Researcher: The target is the ribonuclease P protein component from Flavobacteriales: MIKSLKSEKKIKKIFDNGLTIKQEALSLKFYNFKDNEKLFGVSVPKKNFKQAVKRNLLKRKIREQVISSNLYGSVSFGVSFFIIYNSKEILGSKEIKAALEVIAQKLALKN

The starting nanobody, numbered sequentially, is: EVQLVESGGGVVQPGGSLRLSCVASRIITDLSYFAWYRQTPGNQRDWLATILIFNKVIYADSVKGRFTVSRDNAKNTVYLQMNSLRPEDTALYYCRDLEYGYWGQGTLVTVSS

Backbone model:
Amino acid sequence: MIKSLKSEKKIKKIFDNGLTIKQEALSLKFYNFKDNEKLFGVSVPKKNFKQAVKRNLLKRKIREQVISSNLYGSVSFGVSFFIIYNSKEILGSKEIKAALEVIAQKLALKN
Amino acid sequence: EVQLVESGGGVVQPGGSLRLSCVASRIITDLSYFAWYRQTPGNQRDWLATILIFNKVIYADSVKGRFTVSRDNAKNTVYLQMNSLRPEDTALYYCRDLEYGYWGQGTLVTVSS
Repeated sequence: MIKSLKSEKKIKKIFDNGLTIKQEALSLKFYNFKDNEKLFGVSVPKKNFKQAVKRNLLKRKIREQVISSNLYGSVSFGVSFFIIYNSKEILGSKEIKAALEVIAQKLALKN
Repeated sequence: EVQLVESGGGVVQPGGSLRLSCVASRIITDLSYFAWYRQTPGNQRDWLATILIFNKVIYADSVKGRFTVSRDNAKNTVYLQMNSLRPEDTALYYCRDLEYGYWGQGTLVTVSS
């Protein structure tokens, strides 16, 4: 089972010192903790979506596409990450998947 | 700077076919990322397809099975083959270079009802 990233310490480290790959409405922020974990979270900023129900639905959609795309598999164990949604529009699942696939490929090519 | 020039648009009858071209001013390879979009007046651009490295393509459900994306790296060109065209496919069609974020100027496709 893939676990959510909930550690406040890890979250702060990712946002303070992590690396970023951007593609369209999505950003991947990640940090290599060099442990045996691979955890991720999804952020949908309140400034773009005031209603919590809409933010939670979008987070669920994005989490599903992280798992169904090559992104999760492209991140090494020891690395934990966030996907940040930077659009005021609700993109379709296939468009989100396509953006995540580009991010996964950019991540692989930068190694 | 990267420039993209779309061409191949025109007027076709329903059920017809068109092939759009997007010529890039940079060298493209199997490691390059491009996408096709379209736009009708008063609406945001709709994503149609993304070509990933090694020619893998992800399509929007509205065009899957009718549209095909390919590339010819020797000509620095990405193609959109459109078959079984419908009046609702009438739009300005754009390509986008996903490495650098540049857009083309678009080429108009009109499918007469």

Modeller: Every structure and binding effect here is computed, not measured.

Researcher: Does L98P, in the binder's CDR3, gain or lose affinity?

Modeller: It is predicted to lose affinity. Leu98 grazes the target's Gln23, Glu24, Val102 and Lys106, whereas proline rests against Gln23 alone. Its rigidity may strain the loop, despite a new salt bridge from binder Glu99 to target Lys106. The start remains the working design.

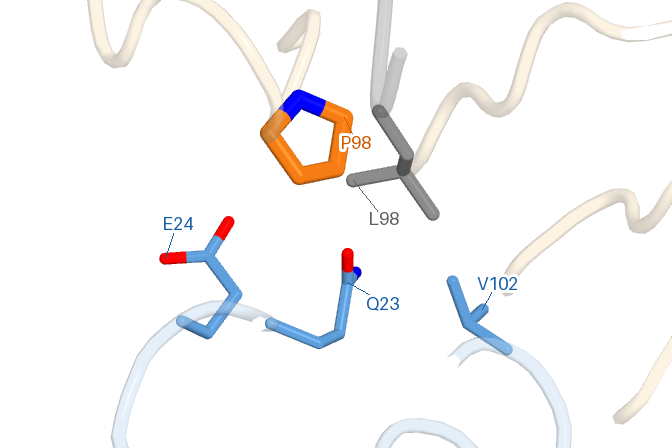
L98P near target Gln23, Glu24 and Val102, with the old side chain gray, the new orange and target residues blue. Dashes in these pictures mark polar contacts in a single prediction; the description keeps to bonds found in a majority of the models.

Researcher: If CDR1 carries D30R and Y33F, does binding stay the same?

Modeller: No, predicted binding increases greatly, and this becomes the working design. The contacts don't explain why: position 30 has no lasting partner either way, and Phe33 meets target Val102, Gln105 and Lys106 just as tyrosine does. Neither substitution can be credited alone.

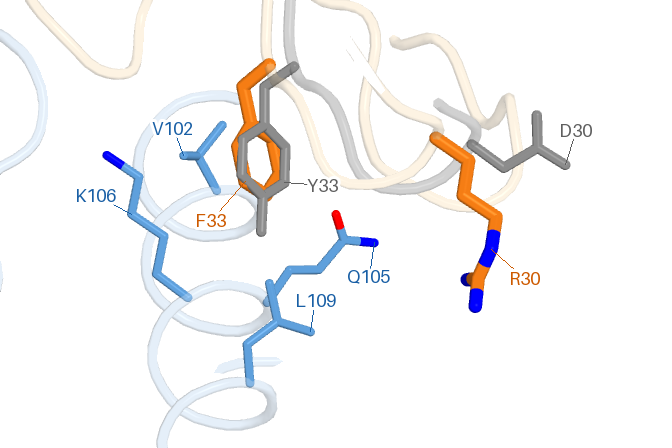
Y33F and D30R with target Val102, Gln105, Lys106 and Leu109.

Researcher: Would I53L, in CDR2, bind more weakly or more strongly?

Modeller: More strongly, the prediction says, so it is kept. Both residues lie against target Gln105 and share a backbone hydrogen bond with it. Leucine, branching farther from the backbone, also reaches target Leu109, which plausibly buries more hydrophobic surface.

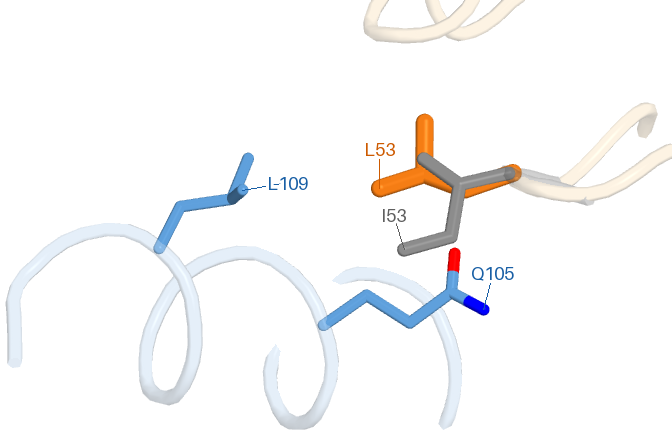
I53L beside target Gln105 and Leu109.

Researcher: Is binding lost with F33W plus Y100R in CDR3?

Modeller: No, predicted binding improves, and both carry forward. Tryptophan keeps phenylalanine's contacts, hydrogen-bonds to target Gln105 and reaches Leu109, which the binder's Leu53 now leaves. Binder Ile58 also picks up target Lys97. Position 100 stays out of steady contact, so the larger ring seems the likelier cause, though it isn't tested alone.

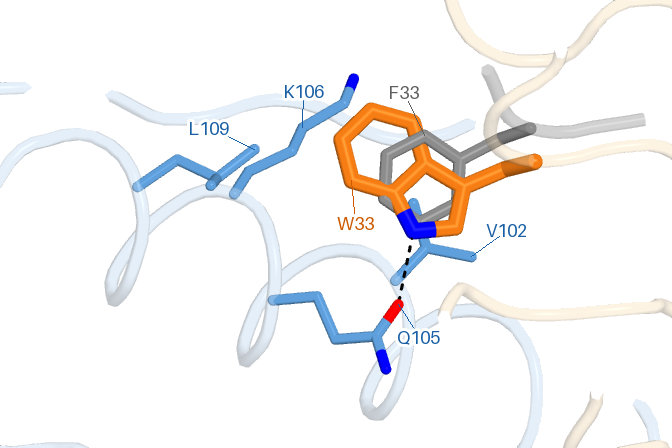
F33W with target Val102, Gln105, Lys106 and Leu109.

Researcher: Is L52Y in CDR2, with L98V, likely to make the binder stickier?

Modeller: No, it is predicted to be far less sticky, and is dropped. Leu52 normally sits against target Glu101 and Val102, where tyrosine may be too bulky. The mutant cannot be placed reliably, though, and Val98 may contribute.

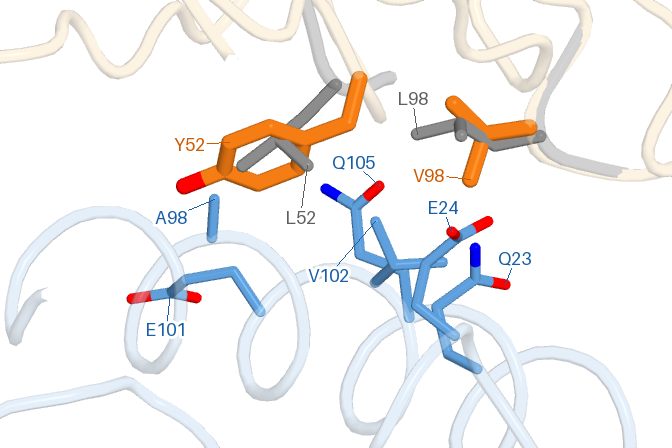
L52Y and L98V laid onto the earlier pose, near target Gln23, Glu24, Glu101 and Val102.

Researcher: What happens to affinity with T50W and I58L, both in CDR2?

Modeller: Predicted affinity falls sharply, so neither stays. Thr50 touches target Ala98, and Ile58 covers Lys97, Ala98 and Glu101. Such a close approach to the helix may leave no room for tryptophan, but the mutant's position is too uncertain to tell.

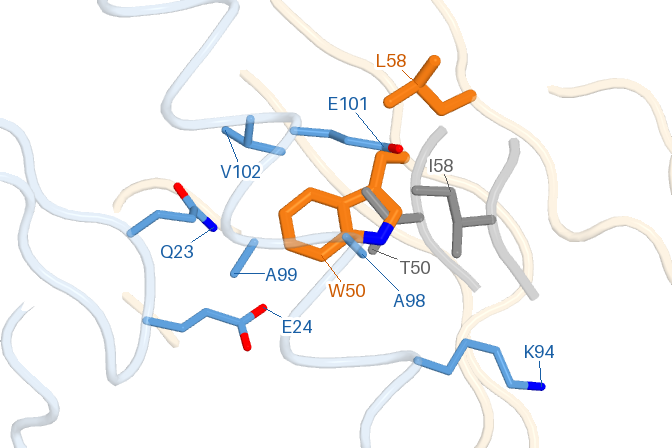
T50W and I58L near target Lys94, Ala98, Glu101 and Val102.

Researcher: Would W33N with L53Q leave binding unchanged?

Modeller: No, predicted binding decreases, and the working design stands. Gln53 keeps leucine's contacts. Asn33 still touches target Val102 and hydrogen-bonds to Gln105, but loses tryptophan's packing on Gln105, Lys106 and Leu109. New contacts from binder Leu31 to target Gln105, and binder Ile58 to target Lys94, apparently cannot replace the ring.

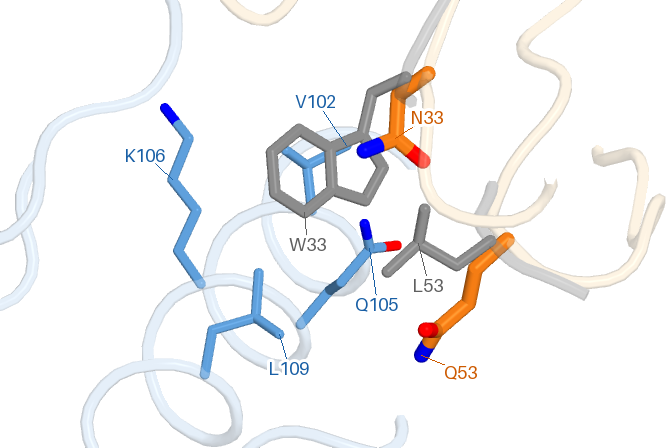
W33N and L53Q with target Val102, Gln105, Lys106 and Leu109.

Researcher: Is the CDR2 pair L53H and Y59W weaker or stronger?

Modeller: Much weaker in the prediction, so it is discarded. His53 keeps the contacts with target Gln105, and Trp59, like tyrosine, only brushes target Lys94. Binder Leu52 gains contact with Gln105, but binder Lys56 loses its salt bridge to target Glu101, which may explain part of the drop.

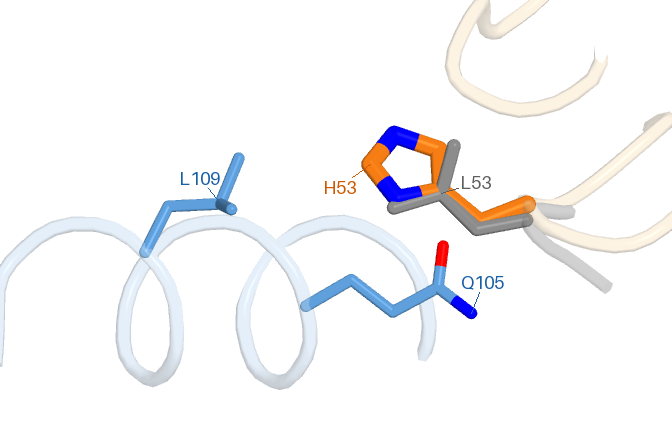
L53H beside target Gln105 and Leu109.

Researcher: Do L52I and L53A cost any binding?

Modeller: Yes, predicted binding declines steeply, and both leucines stay. Ile52 leaves target Glu101 and Val102 for Gln105, while Ala53 keeps only the backbone hydrogen bond. Binder Ile58 also loses target Lys97. Side-chain shape seems to matter here, beyond hydrophobicity.

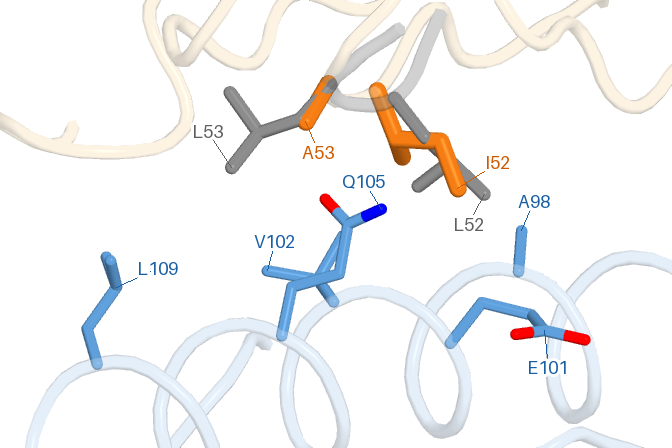
L52I and L53A near target Glu101, Val102 and Gln105.

Researcher: Do W33G and L52S make it stickier?

Modeller: No, far less sticky by prediction, so they are set aside. Gly33 scarcely reaches target Val102, and Ser52 trades leucine's packing for a hydrogen bond to Gln105. The binder shifts, and its framework Trp47 loses target Ala98. Removing both hydrophobic side chains probably unseats it.

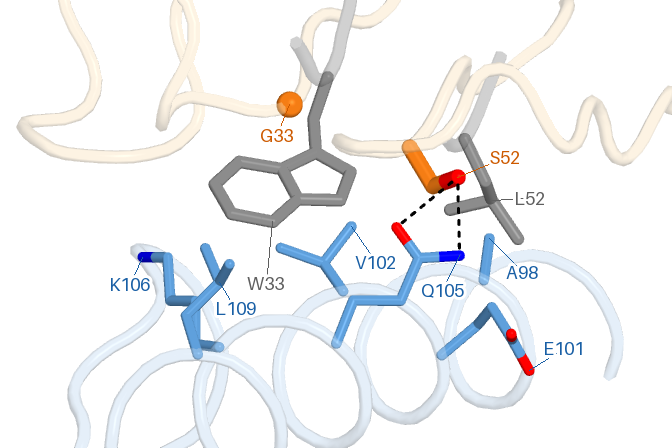
W33G and L52S near target Ala98, Val102 and Gln105.

Researcher: Does L52S gain or lose affinity when paired with Y59S?

Modeller: It loses a great deal of predicted affinity and is not kept. No dependable binding arrangement emerges. Tyr59 only skims target Lys94, so I suspect the missing Leu52 contacts, though tyrosine could also support the binder's fold.

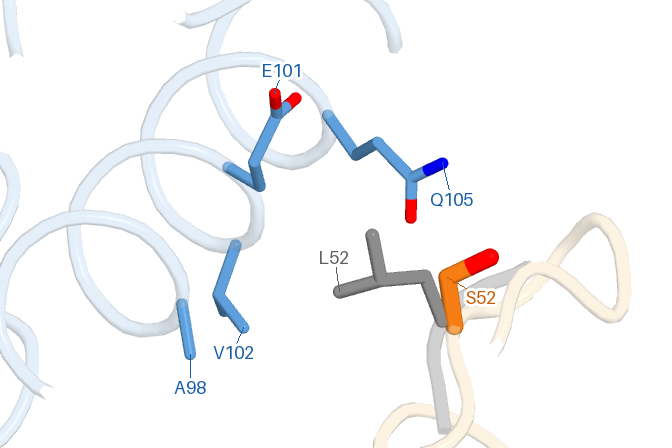
L52S laid onto the earlier pose, near target Glu101 and Val102.

Researcher: With Y59D, and R96K in CDR3, would binding remain the same?

Modeller: Yes, about the same in the prediction, so the working design is unchanged. Lys96 preserves arginine's salt bridge to target Glu24. Asp59 turns a faint contact with target Lys94 into a salt bridge and a backbone hydrogen bond. Exposed charge pairs often yield little, since they must shed water to form.

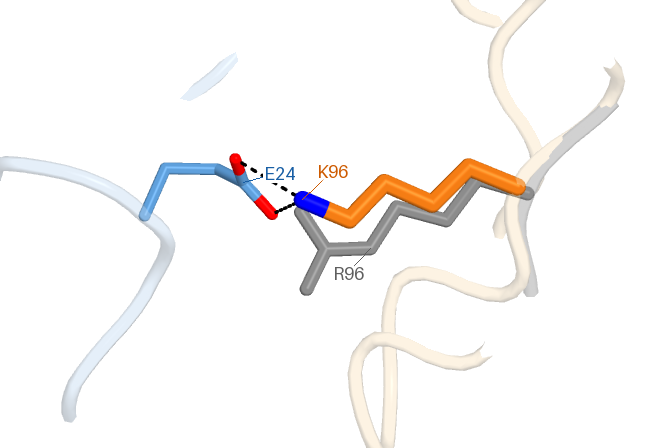
R96K beside target Glu24.

Researcher: Would L52F with L98I bind more weakly or more strongly?

Modeller: Far more weakly, as modelled, so both are dropped. Phe52 keeps target Glu101 and Val102 and adds Ala98, while Ile98 settles against Val102. But binder Thr50 loses Ala98, suggesting that the ring crowds its neighbour. More contacts need not mean a better fit.

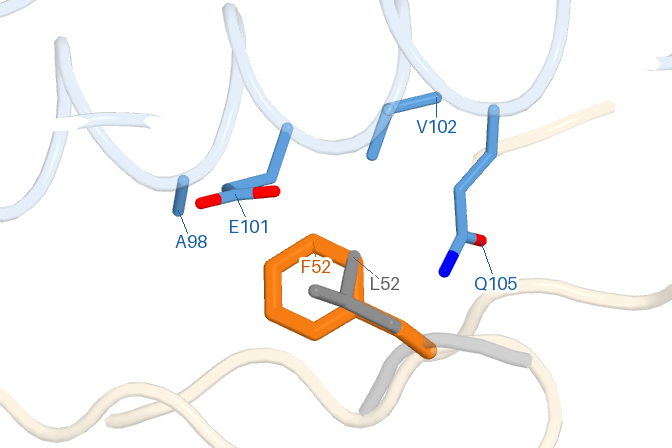
L52F near target Ala98, Glu101 and Val102.

Researcher: Is binding lost with W33Y and L98N?

Modeller: Yes, predicted binding drops heavily, and neither is retained. The binder docks differently: Tyr33 meets target Tyr72 and Gly73 and hydrogen-bonds to the Ile67 backbone, while Asn98 grazes Asn70 and Gly73. Tyrosine occupies the original site in the starting design, so it probably doesn't explain the move alone.

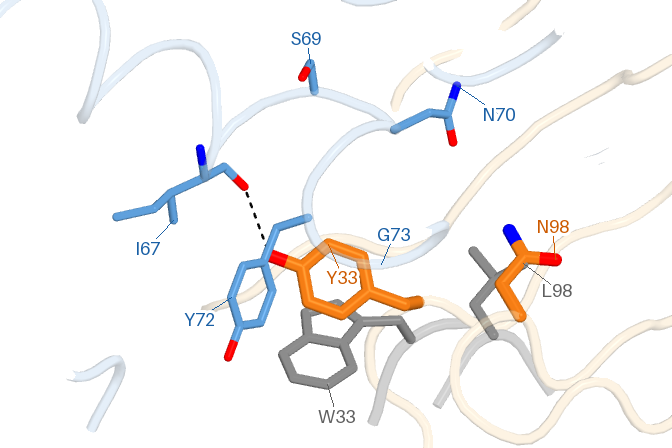
W33Y and L98N with target Ile67, Asn70, Tyr72 and Gly73, the old binder laid onto the new pose.

Researcher: Is W33E likely to make it stickier?

Modeller: No, it is expected to be much less sticky, so tryptophan stays. The mutant's placement is uncertain. Glutamate might seem a partner for target Lys106, but it removes the ring covering Val102 and Leu109 and would put a charge beside that hydrophobic patch.

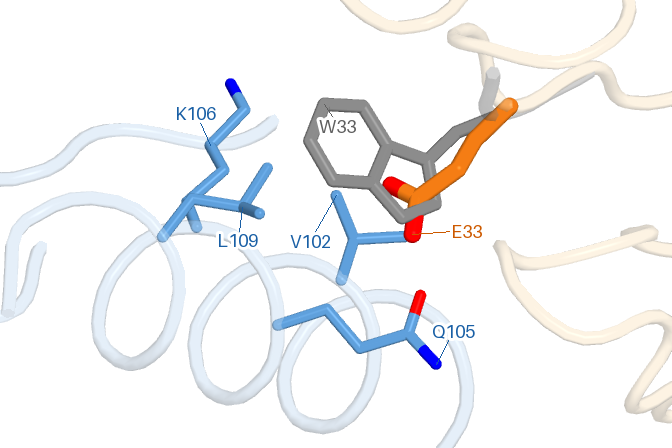
W33E laid onto the earlier pose, near target Val102, Lys106 and Leu109.

Researcher: Do L53Y and I58S gain or lose affinity?

Modeller: They bring a large predicted loss and are not adopted. Serine is probably too small to cover target Lys97, Ala98 and Glu101, and tyrosine may fit poorly beside Gln105. Without a trustworthy structure, both are guesses.

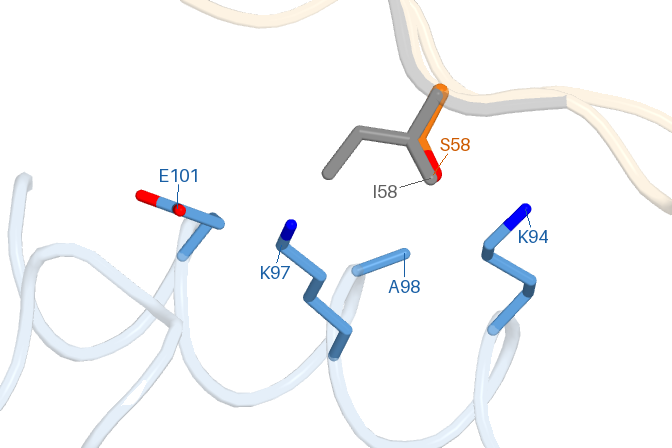
I58S laid onto the earlier pose, near target Lys97, Ala98 and Glu101.

Researcher: Which design is best overall?

Modeller: The one carrying D30R, Y33W, I53L and Y100R, predicted to bind far better than the start, with a confidently modelled interface: EVQLVESGGGVVQPGGSLRLSCVASRIITRLSWFAWYRQTPGNQRDWLATILLFNKVIYADSVKGRFTVSRDNAKNTVYLQMNSLRPEDTALYYCRDLERGYWGQGTLVTVSS

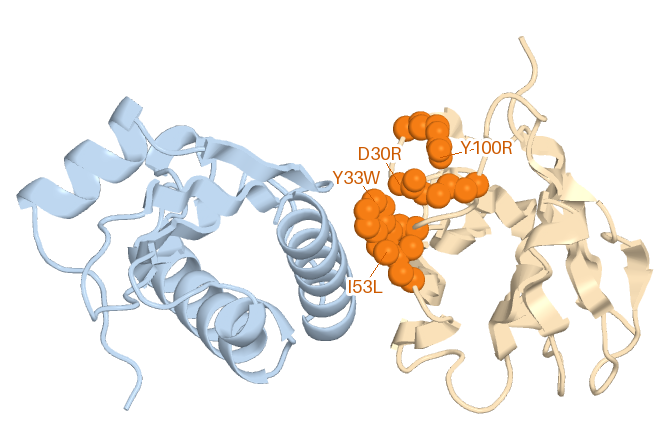
The final complex, target pale blue and binder pale orange, with side chains that differ from the start as orange spheres.

Researcher: What does this target want from a binder?

Modeller: The predictions favor closely fitting coverage of its helix from Lys94 to Leu109. At binder position 33, that means a large aromatic, preferably tryptophan, spanning target Val102 to Leu109 and hydrogen-bonding to Gln105. They favor leucine at 52 against target Glu101 and Val102, and at 53 against Gln105, with the binder's Trp47, small Thr50 and Ile58 surrounding target Ala98.

Salt bridges flank this core: binder Lys56 to target Glu101, binder Asp61 to target Lys94, and arginine or lysine at binder position 96 to target Glu24.

The predictions disfavor small or acidic residues at binder position 33 and proline at 98. Mutants with aromatics at 50, 52 or 53, or serine at 52 or 58, also fare badly, although each carries a second substitution that may share the blame.